# Nanobody mutants against CB1 cannabinoid receptor-interacting protein 1

The target is CB1 cannabinoid receptor-interacting protein 1 from Clupeocephala.

Target sequence: MDGVPPIVDIAISLRIQPNDGPVFFKVDGTRFGQNRTIKLLTGSKYKIEVVLKPGTVEAINMNIGGIVFPLEEQSRDEESVVYHGKYDTEGVPHTKSGDRQPVQVAMEFIKAGTFETVWQAKYYNYYKREHCQFGNKFSTIDYECKPNETRTLMWINKESFN

Starting nanobody, numbered sequentially along the chain: QVQLQESGGGLVQPGGSLRLSCAASGFSVNDYAMNWVRQAPGEGREWVSSIGAISGRTYYADSVKGRFTIARDNVKNTLYLLMDSLKSDDTAVYYCARSFVNSRDNFEQYDSWGQGTQVTVSS

Predicted structure:
């Protein structure tokens, strides 16, 4: 037995430091689908919290937009494990007015394969930080994932912003 | 406005090859998971292949692995399905589809579909 559960739940939150502030998204609605754009500041530090269920899985690191950082375990029981990471947007260029950009997001697991998705995001410079707060607040982005048979990737059955 | 239009279907003999194309507009094919799904007469939809957003990692149903190749051309904004060693079981309408996440066969995550192109494998 390889100990990999059939379903891995992943909840990702971002909190802007030092004041642990919320992150917002905007819905750029189309008739048939909602494009959610995550609003982030350049030159900022974000605390990333990842809650994984069940607590039998083990994550190593996370990659957001090419910036790789370790995930540091905070707590673990059989139900869940909590990791923290530090996402530093220093050096990330701001997004041109009217634009959105795809941001690759990946998380490596010891046994369960790779979680990989793309966020639509807009990066604001500091002087436009008020614009970063226009939209919908969210606590987490939740994923229901299914590791494949070879344990090389996770299928993402569902994504929701909560 | 998001639009997907398939082409390249047709009648082919067993063992033959076809290349399906899916022209996309209103978004970049690089930015989303892109999928091929087929539906044979009287059957439900069957996931065939996916290519992941940005990374370009490719995935295939067991029934087509080794015979089909998914690819995309970001300059032409077009998704392809190269089909080799075709069998009668491959006869179906083939749909190109965009999805928010790479969900394989959870079609609730598919937000845009093309009109489909018919592939018929018959002697």
């Amino acid at each position: 037995m390889d100990g990999v559960p059939p379903i891995v739940d992943i909840a990702i939150s971002l909190r802007i430091q030092p004041n642990d502030g919320p992150v917002f998204f905007k819905v750029d609605g189309t008739r048939f689908g909602q494009n959610r754009t995550i609003k982030l500041l350049t030159g900022s530090k974000y605390k990333i919290e990842v809650v994984l269920k069940p607590g039998t899985v083990e994550a190593i690191n996370m990659n957001i937009g090419g910036i790789v950082f370790p995930l540091e375990e905070q707590s673990r029981d059989e139900e869940s494990v909590v990791y923290h990471g530090k996402y530093d947007t220093e050096g990330v260029p701001h997004t041109k007015s009217g634009d959105r950009q795809p941001v690759q997001v990946a998380m490596e697991f010891i046994k369960a394969g790779t979680f990989e998705t793309v966020w639509q995001a807009k990066y604001y410079n500091y002087y436009k930080r008020e614009h970063c707060q226009f939209g919908n607040k969210f606590s987490t982005i939740d994923y229901e994932c299914k590791p494949n048979e070879t344990r090389t990737l996770m299928w993402i059955n569902k994504e929701s912003f909560n | 406005q998001v639009q997907l239009q398939e082409s390249g279907g047709g009648l082919v003999q067993p063992g033959g090859s076809l290349r399906l194309s899916c022209a996309a507009s209103g978004f970049s094919v690089n930015d989303y998971a892109m999928n091929w799904v087929r539906q044979a007469p009287g059957e439900g939809r069957e996931w065939v292949s996916s290519i992941g957003a940005i990374s370009g990692r490719t995935y295939y149903a067991d029934s087509v692995k080794g015979r089909f190749t998914i690819a995309r051309d970001n300059v032409k904004n077009t998704l392809y399905l190269l089909m080799d060693s075709l069998k009668s079981d491959d006869t179906a309408v083939y749909y190109c589809a965009r999805s928010f996440v790479n969900s394989r066969d959870n079609f609730e995550q598919y937000d845009s579909w093309g009109q489909g192109t018919q592939v018929t494998v018959s002697s």

All structures and binding effects described here are predicted by computation, and none is measured.

## CDR3 and the target's C-terminal strand

Q: What does N102P, in the binder's CDR3, do to the starting sequence?

A: The mutant is predicted to bind far worse. Binder Asn102 rests against target Trp155 and forms a backbone-to-backbone hydrogen bond with target Ile156, whereas the mutant has no reliable placement. Proline restricts the backbone and lacks an amide hydrogen, which may disturb the loop in this sequence context. The start remains the parent sequence, the best design so far, on which each mutant is built.

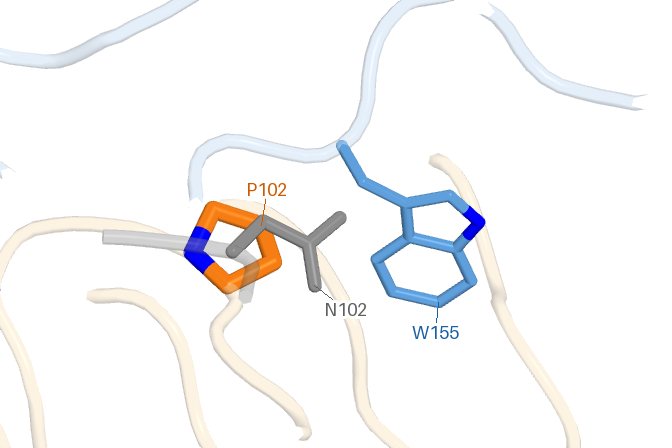
N102P beside target Trp155, with the old side chain in gray, the new one in orange and the target in blue. Dashes in these pictures mark polar contacts in a single prediction; the text goes by what most predictions agree on, which may be fewer bonds.

Q: How does N106D, further along CDR3, fare?

A: It is a far poorer predicted binder and is dropped. Binder Asn106 lies against target Asn157 and hydrogen-bonds to both its backbone and its side chain. Aspartate has a similar shape, but its side chain is negative and cannot donate a hydrogen bond, which may be why no convincing complex emerges.

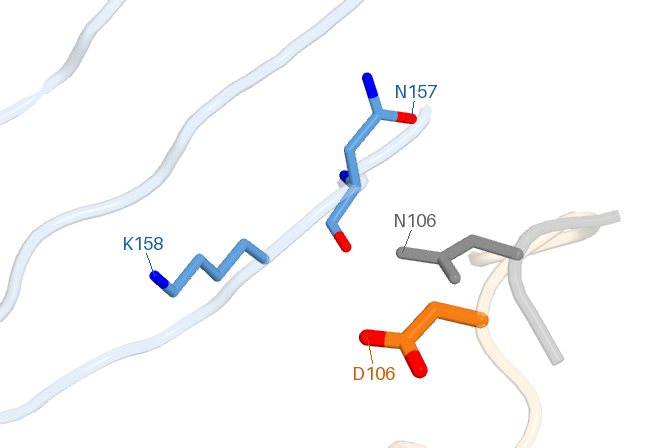
N106D with target Asn157 and Lys158.

Q: What follows from the CDR3 pair R98S/S103L?

A: The pair is computed to be strongly unfavorable. In the parent sequence, binder Arg98 only grazes target Asn35, and binder Ser103 brushes target Trp155 and Ile156. The mutant cannot be placed with confidence. Leucine may crowd the target strand, or the arginine may support the loop, but the two effects cannot be separated here.

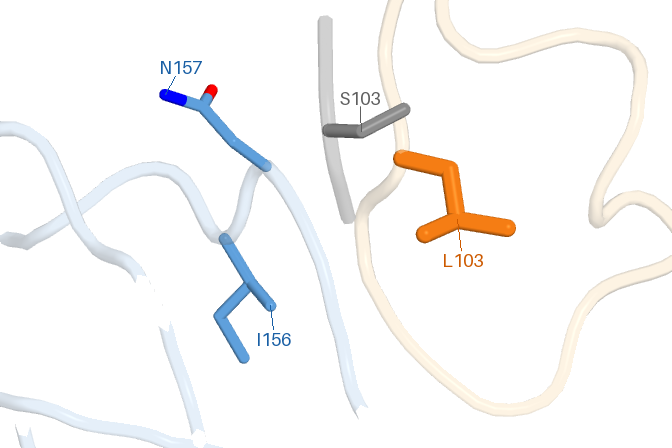
S103L with target Ile156 and Asn157.

Q: What is the effect of Q109W in CDR3?

A: Predicted binding is far worse, and the parent sequence stands. Binder Gln109 lies against target Asn157, while the tryptophan mutant has no dependable bound arrangement. The large, rigid indole may not fit where a flexible glutamine does.

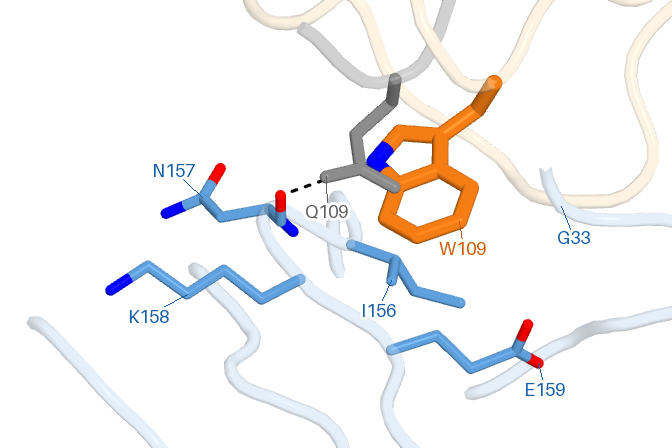
Q109W with target Gly33, Ile156, Asn157, Lys158 and Glu159.

## CDR1 beside target Pro102

Q: How does D31L, in CDR1, compare with the parent sequence?

A: It is predicted to bind better. Binder Asp31 sits against target Pro102; Leu31 keeps that contact and adds a hydrogen bond from its backbone to target Gln104. Elsewhere, binder Ser103 gains a hydrogen bond to the backbone of target Ile156, and binder Asn106 loses its bond to the side chain of target Asn157. An uncharged residue plausibly suits the nonpolar proline ring better than a carboxylate, which is costly to strip of water. D31L joins the parent sequence.

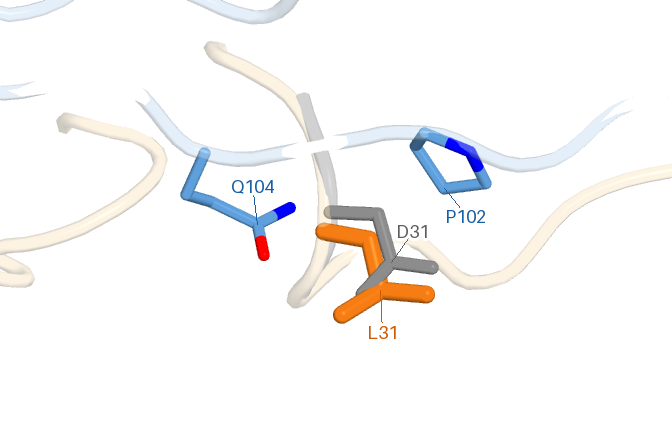
D31L with target Pro102 and Gln104, the old binder superimposed on the new pose.

## The middle and flank of CDR3

Q: With Leu31 in the binder, what does N102P do?

A: This mutant is a far poorer predicted binder. Like the asparagine, binder Pro102 contacts target Leu153 and Trp155, but the backbone hydrogen bond with target Ile156 disappears. Since the packing survives, the lost main-chain pairing is the likely cost. The parent sequence keeps Asn102.

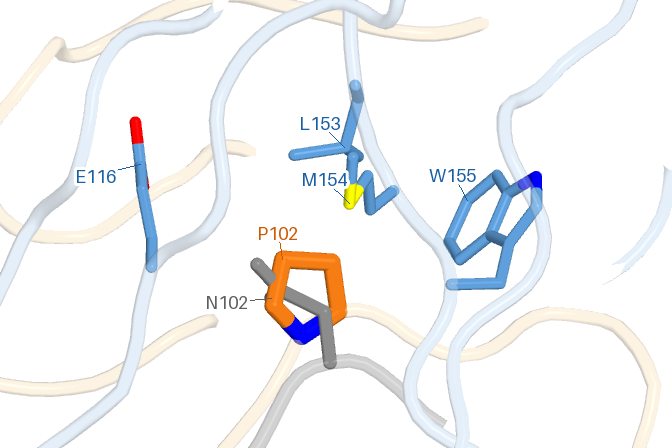
N102P with target Glu116, Leu153, Met154 and Trp155.

Q: What happens with F100Y/N102G, both in CDR3?

A: The combination is computed to be highly unfavorable. Binder Phe100 packs against target Val118 and Gln120, and its backbone hydrogen-bonds to target Thr117 and Val118, while binder Asn102 pairs with target Ile156. This short segment thus holds two target strands, and the mutant yields no trustworthy complex. The added hydroxyl may fit badly, or glycine may loosen the loop; neither mutation is isolated.

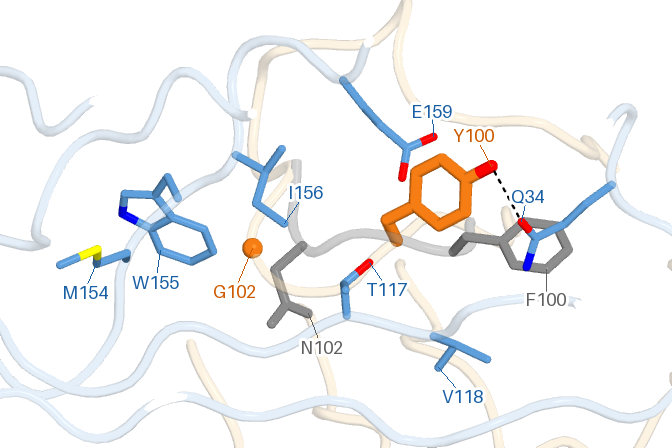
F100Y/N102G with target Gln34, Thr117, Val118, Met154, Trp155, Ile156 and Glu159.

Q: How does E108L, on the flank of CDR3, fare?

A: It is predicted to bind worse and is not kept. Neither Glu108 nor Leu108 of the binder makes lasting contact with the target, and binder Arg57 even gains a hydrogen bond to the backbone of target Thr152. The contacts do not explain the decline.

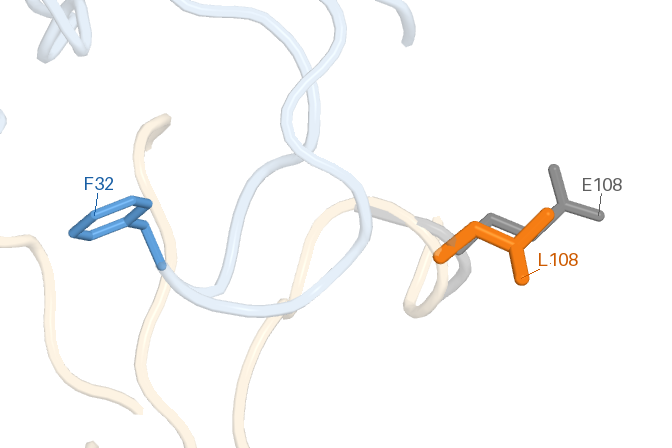
E108L with target Phe32.

Q: What about E108I at the same position?

A: This mutant is predicted to bind far worse than the parent sequence. It has no reliable bound position, although binder Glu108 has no stable target contact to lose. Taken with the leucine result, this suggests that glutamate helps the loop's shape or solvation in a way these hydrophobic residues cannot.

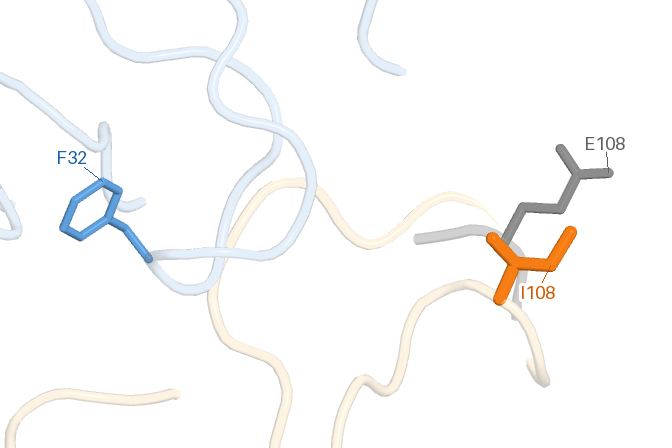
E108I with target Phe32.

Q: What does S103M do in the middle of CDR3?

A: It makes a much poorer predicted binder. The hydroxyl of binder Ser103 hydrogen-bonds to the backbone of target Ile156. Methionine cannot reproduce that bond and needs more room, and the mutant's placement becomes uncertain. A need for a small polar residue here would also fit the R98S/S103L result.

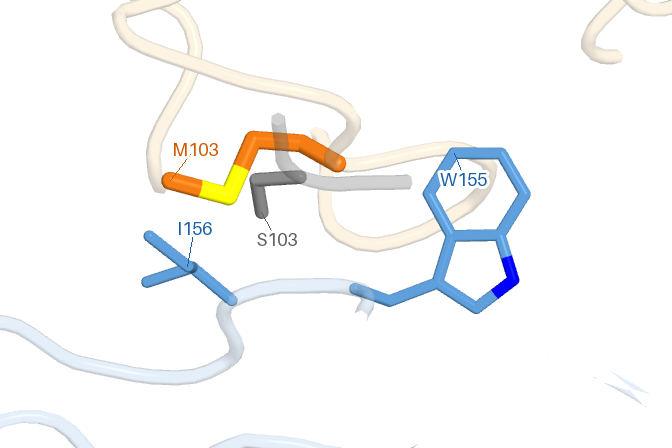
S103M with target Trp155 and Ile156.

Q: What is the effect of D111Y, near the base of CDR3?

A: The mutation is computed to be unfavorable and is set aside. Binder Asp111 has no persistent target contact, whereas Tyr111 reaches target Gln34. However, binder Ser103 loses its hydrogen bond to target Ile156, so the new peripheral contact may come at the expense of a more useful central one.

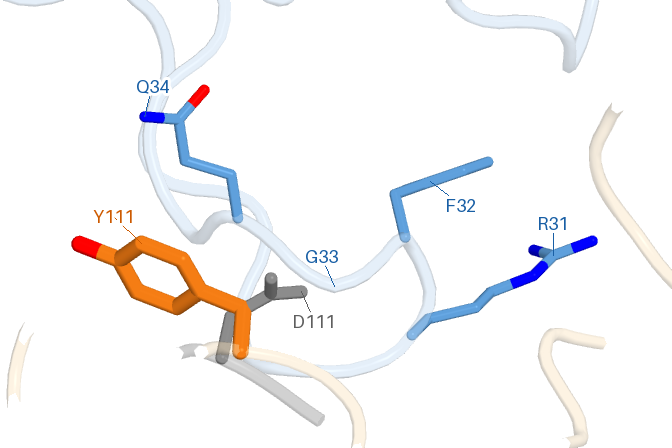
D111Y with target Arg31, Phe32, Gly33 and Gln34.

Q: How does Q109L, in CDR3, compare with the parent sequence?

A: It is a better predicted binder. In this parent sequence, binder Gln109 only skims target Asn157, Lys158 and Glu159. Leu109 settles against target Ile156 and Asn157, and binder Arg57 gains a hydrogen bond to the backbone of target Thr152. Leucine plausibly offers the target's isoleucine a nonpolar partner without the bulk of tryptophan. Q109L is carried forward alongside D31L.

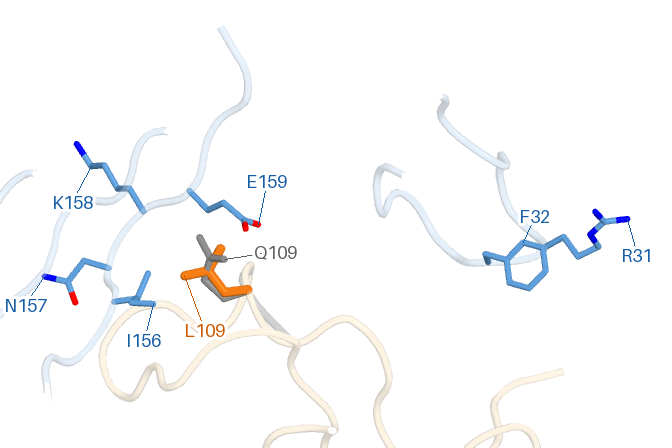
Q109L with target Arg31, Phe32, Ile156, Asn157, Lys158 and Glu159.

## CDR1 and CDR2 around target Gln104 and Glu116

Q: What follows from L31Q/I54V, in CDR1 and CDR2?

A: Predicted binding is about the same, so the parent sequence stays. Binder Gln31 still contacts target Pro102 but lacks the backbone bond to target Gln104. Binder Ile54 touches target Gln104, Val105, Ala106 and Glu116, while the shorter Val54 reaches only Gln104 and Glu116. A new hydrogen bond from the backbone of binder Ser55 to target Glu116 may offset these losses.

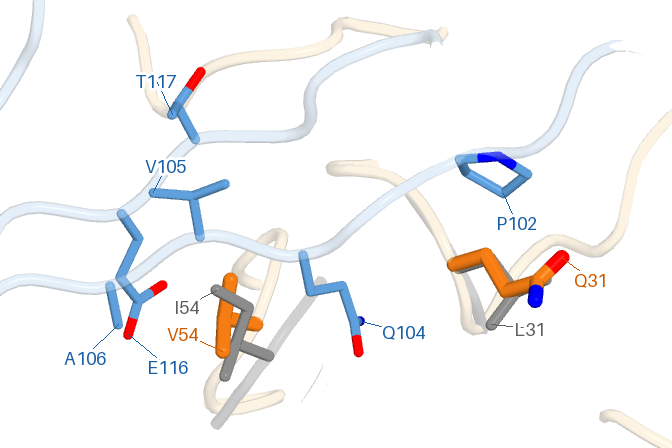
L31Q/I54V with target Pro102, Gln104, Val105, Ala106, Glu116 and Thr117.

Q: What does Y32L do in CDR1?

A: It is computed to be roughly neutral and is not adopted. Binder Tyr32 spans target Pro102 and Val118, whereas Leu32 retains only Val118. Target Gln104 trades its hydrogen bond with the backbone of binder Leu31 for one with that of binder Ala53. The aromatic ring appears dispensable when a nonpolar side chain still meets the valine.

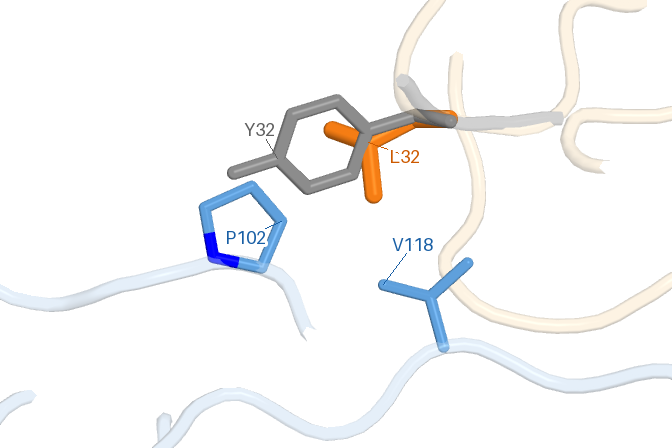
Y32L with target Pro102 and Val118.

Q: How does L31Q/S103T, in CDR1 and CDR3, fare?

A: It is predicted to bind about as well as the parent sequence, which is retained. Binder Gln31 keeps the contacts with target Pro102 and Gln104, and binder Thr103 preserves the hydroxyl bond to target Ile156. Binder Leu109 loses its packing against target Ile156 and Asn157, so that packing may not be the whole reason for its benefit. With glutamine tolerated at binder position 31 in two double mutants, the gain from D31L may owe more to removing charge than to leucine itself.

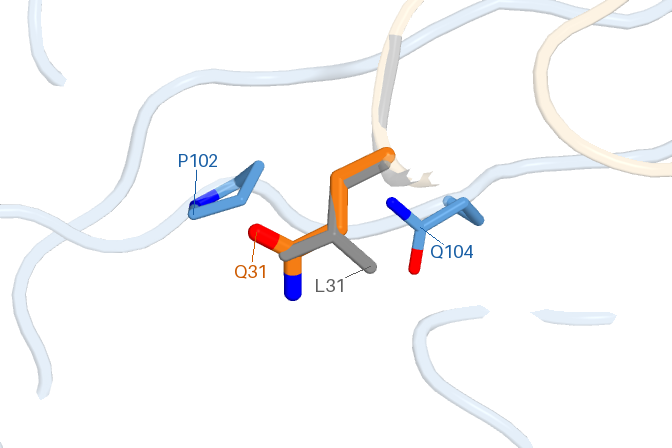
L31Q with target Pro102 and Gln104.

Q: What happens with N30S/S55T, in CDR1 and CDR2?

A: Computed binding is essentially unchanged, and neither mutation is kept. Binder Asn30 has no regular target partner, and Ser30 merely brushes target Gln104. Binder Ser55 hydrogen-bonds to target Glu116, which Thr55 only grazes. Target Gln104 again switches from the backbone of binder Leu31 to that of Ala53. This edge of the interface seems able to rearrange at little cost.

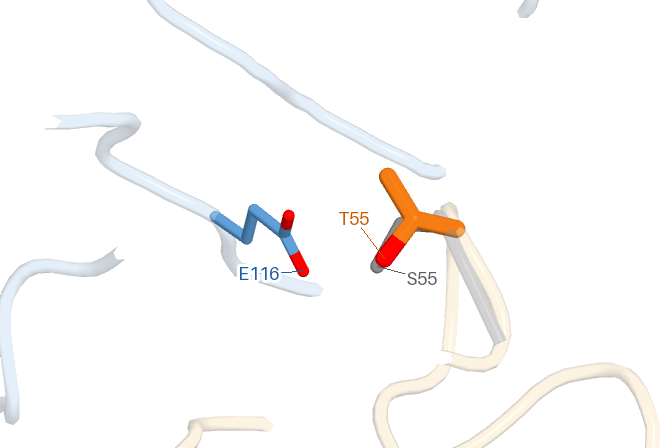
S55T with target Glu116.

## CDR2 and CDR3 around target Leu153 and Trp155

Q: What is the effect of Y59I/N102H, in CDR2 and CDR3?

A: The mutant is a poorer predicted binder and is dropped. Both new side chains contact target Leu153 and Trp155, as the old ones do, and the backbone pairing with target Ile156 survives. However, binder His102 lacks the hydrogen bond that Asn102 makes to target Glu116 in this parent sequence. Binder Arg57 also loses its bond to target Thr152, and binder Phe100 its contact with target Gln120. The two loops may fit together less well, though neither mutation can be blamed alone.

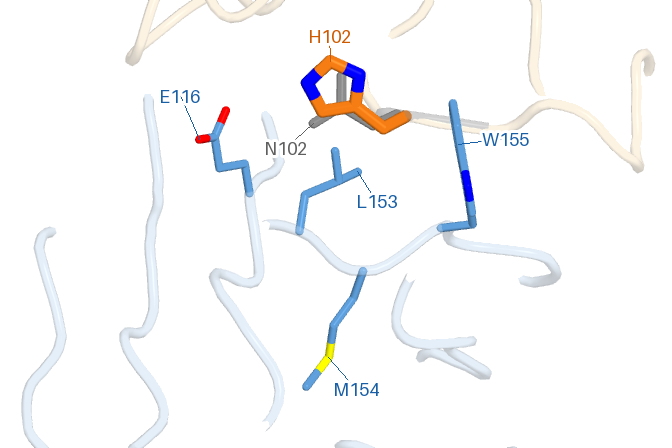
N102H with target Glu116, Leu153, Met154 and Trp155.

Q: What follows from G52S/N102P, in the same two loops?

A: The pair is computed to be favorable and enters the parent sequence. Binder Gly52 lightly touches target Glu116, and Ser52 grazes target Leu153 as well. Binder Pro102 gives up the asparagine's bond to target Glu116, but it packs against target Leu153, Trp155 and now Ile156, and it keeps the backbone hydrogen bond with Ile156. The backbones of binder Ile54 and Ser55 gain bonds to target Glu116, and binder Tyr59 gains one to target Thr152, while binder Phe100 loses its bond to target Thr117.

Proline can still accept a hydrogen bond through its carbonyl, so it may suit this site when the surrounding loops allow that pairing. This mutant differs from both earlier proline mutants in carrying Ser52 and Leu109, so the reversal cannot be assigned to a single mutation.

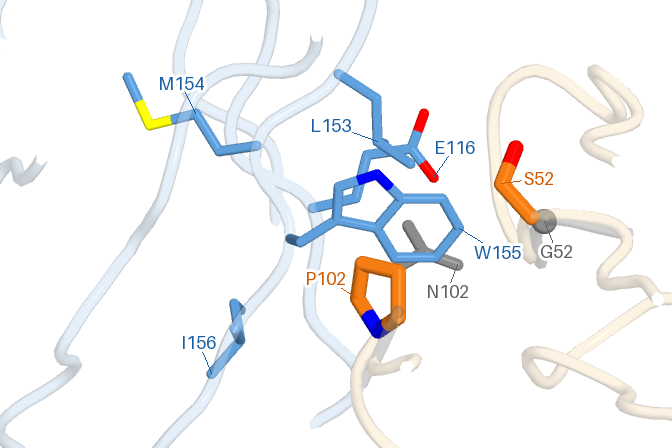
G52S/N102P with target Glu116, Leu153, Met154, Trp155 and Ile156.

## The whole interface

The best design overall is D31L/G52S/N102P/Q109L. It is predicted to bind far better than the start, and its interface is modelled with confidence.

Final sequence: QVQLQESGGGLVQPGGSLRLSCAASGFSVNLYAMNWVRQAPGEGREWVSSISAISGRTYYADSVKGRFTIARDNVKNTLYLLMDSLKSDDTAVYYCARSFVPSRDNFELYDSWGQGTQVTVSS

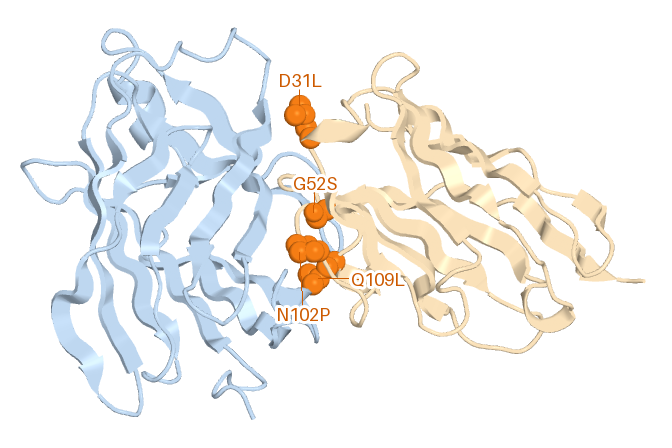
The whole final complex, with the target in pale blue, the binder in pale orange and the side chains that differ from the start as orange spheres.

The predictions favor a CDR3 that holds two target strands through backbone hydrogen bonds, binder Phe100 with target Val118 and binder position 102 with target Ile156. Asparagine serves at 102, and proline is favored only in the design that also has Ser52 and Leu109. Nearby, the binder does best with a small hydroxyl residue at 103, asparagine at 106 to bond with the backbone of target Asn157, and a medium-sized nonpolar leucine at 109. Target Trp155 is surrounded by binder Trp47, Ser50, Tyr59, Pro102 and Arg104.

CDR1 and CDR2 appear more forgiving. The models favor an uncharged binder residue 31 against target Pro102, accept either tyrosine or leucine at 32 against target Val118, and place an aliphatic residue at 54 and a small polar one at 55 beside target Glu116.

On the binder, the predictions argue against aspartate at 31 or 106, long hydrophobic side chains at 103, tryptophan at 109, and hydrophobic or aromatic replacements for Glu108 and Asp111, even though those two acids make no lasting target contact. They favor added packing that leaves the hydrogen bonds to the backbone of target Ile156 intact.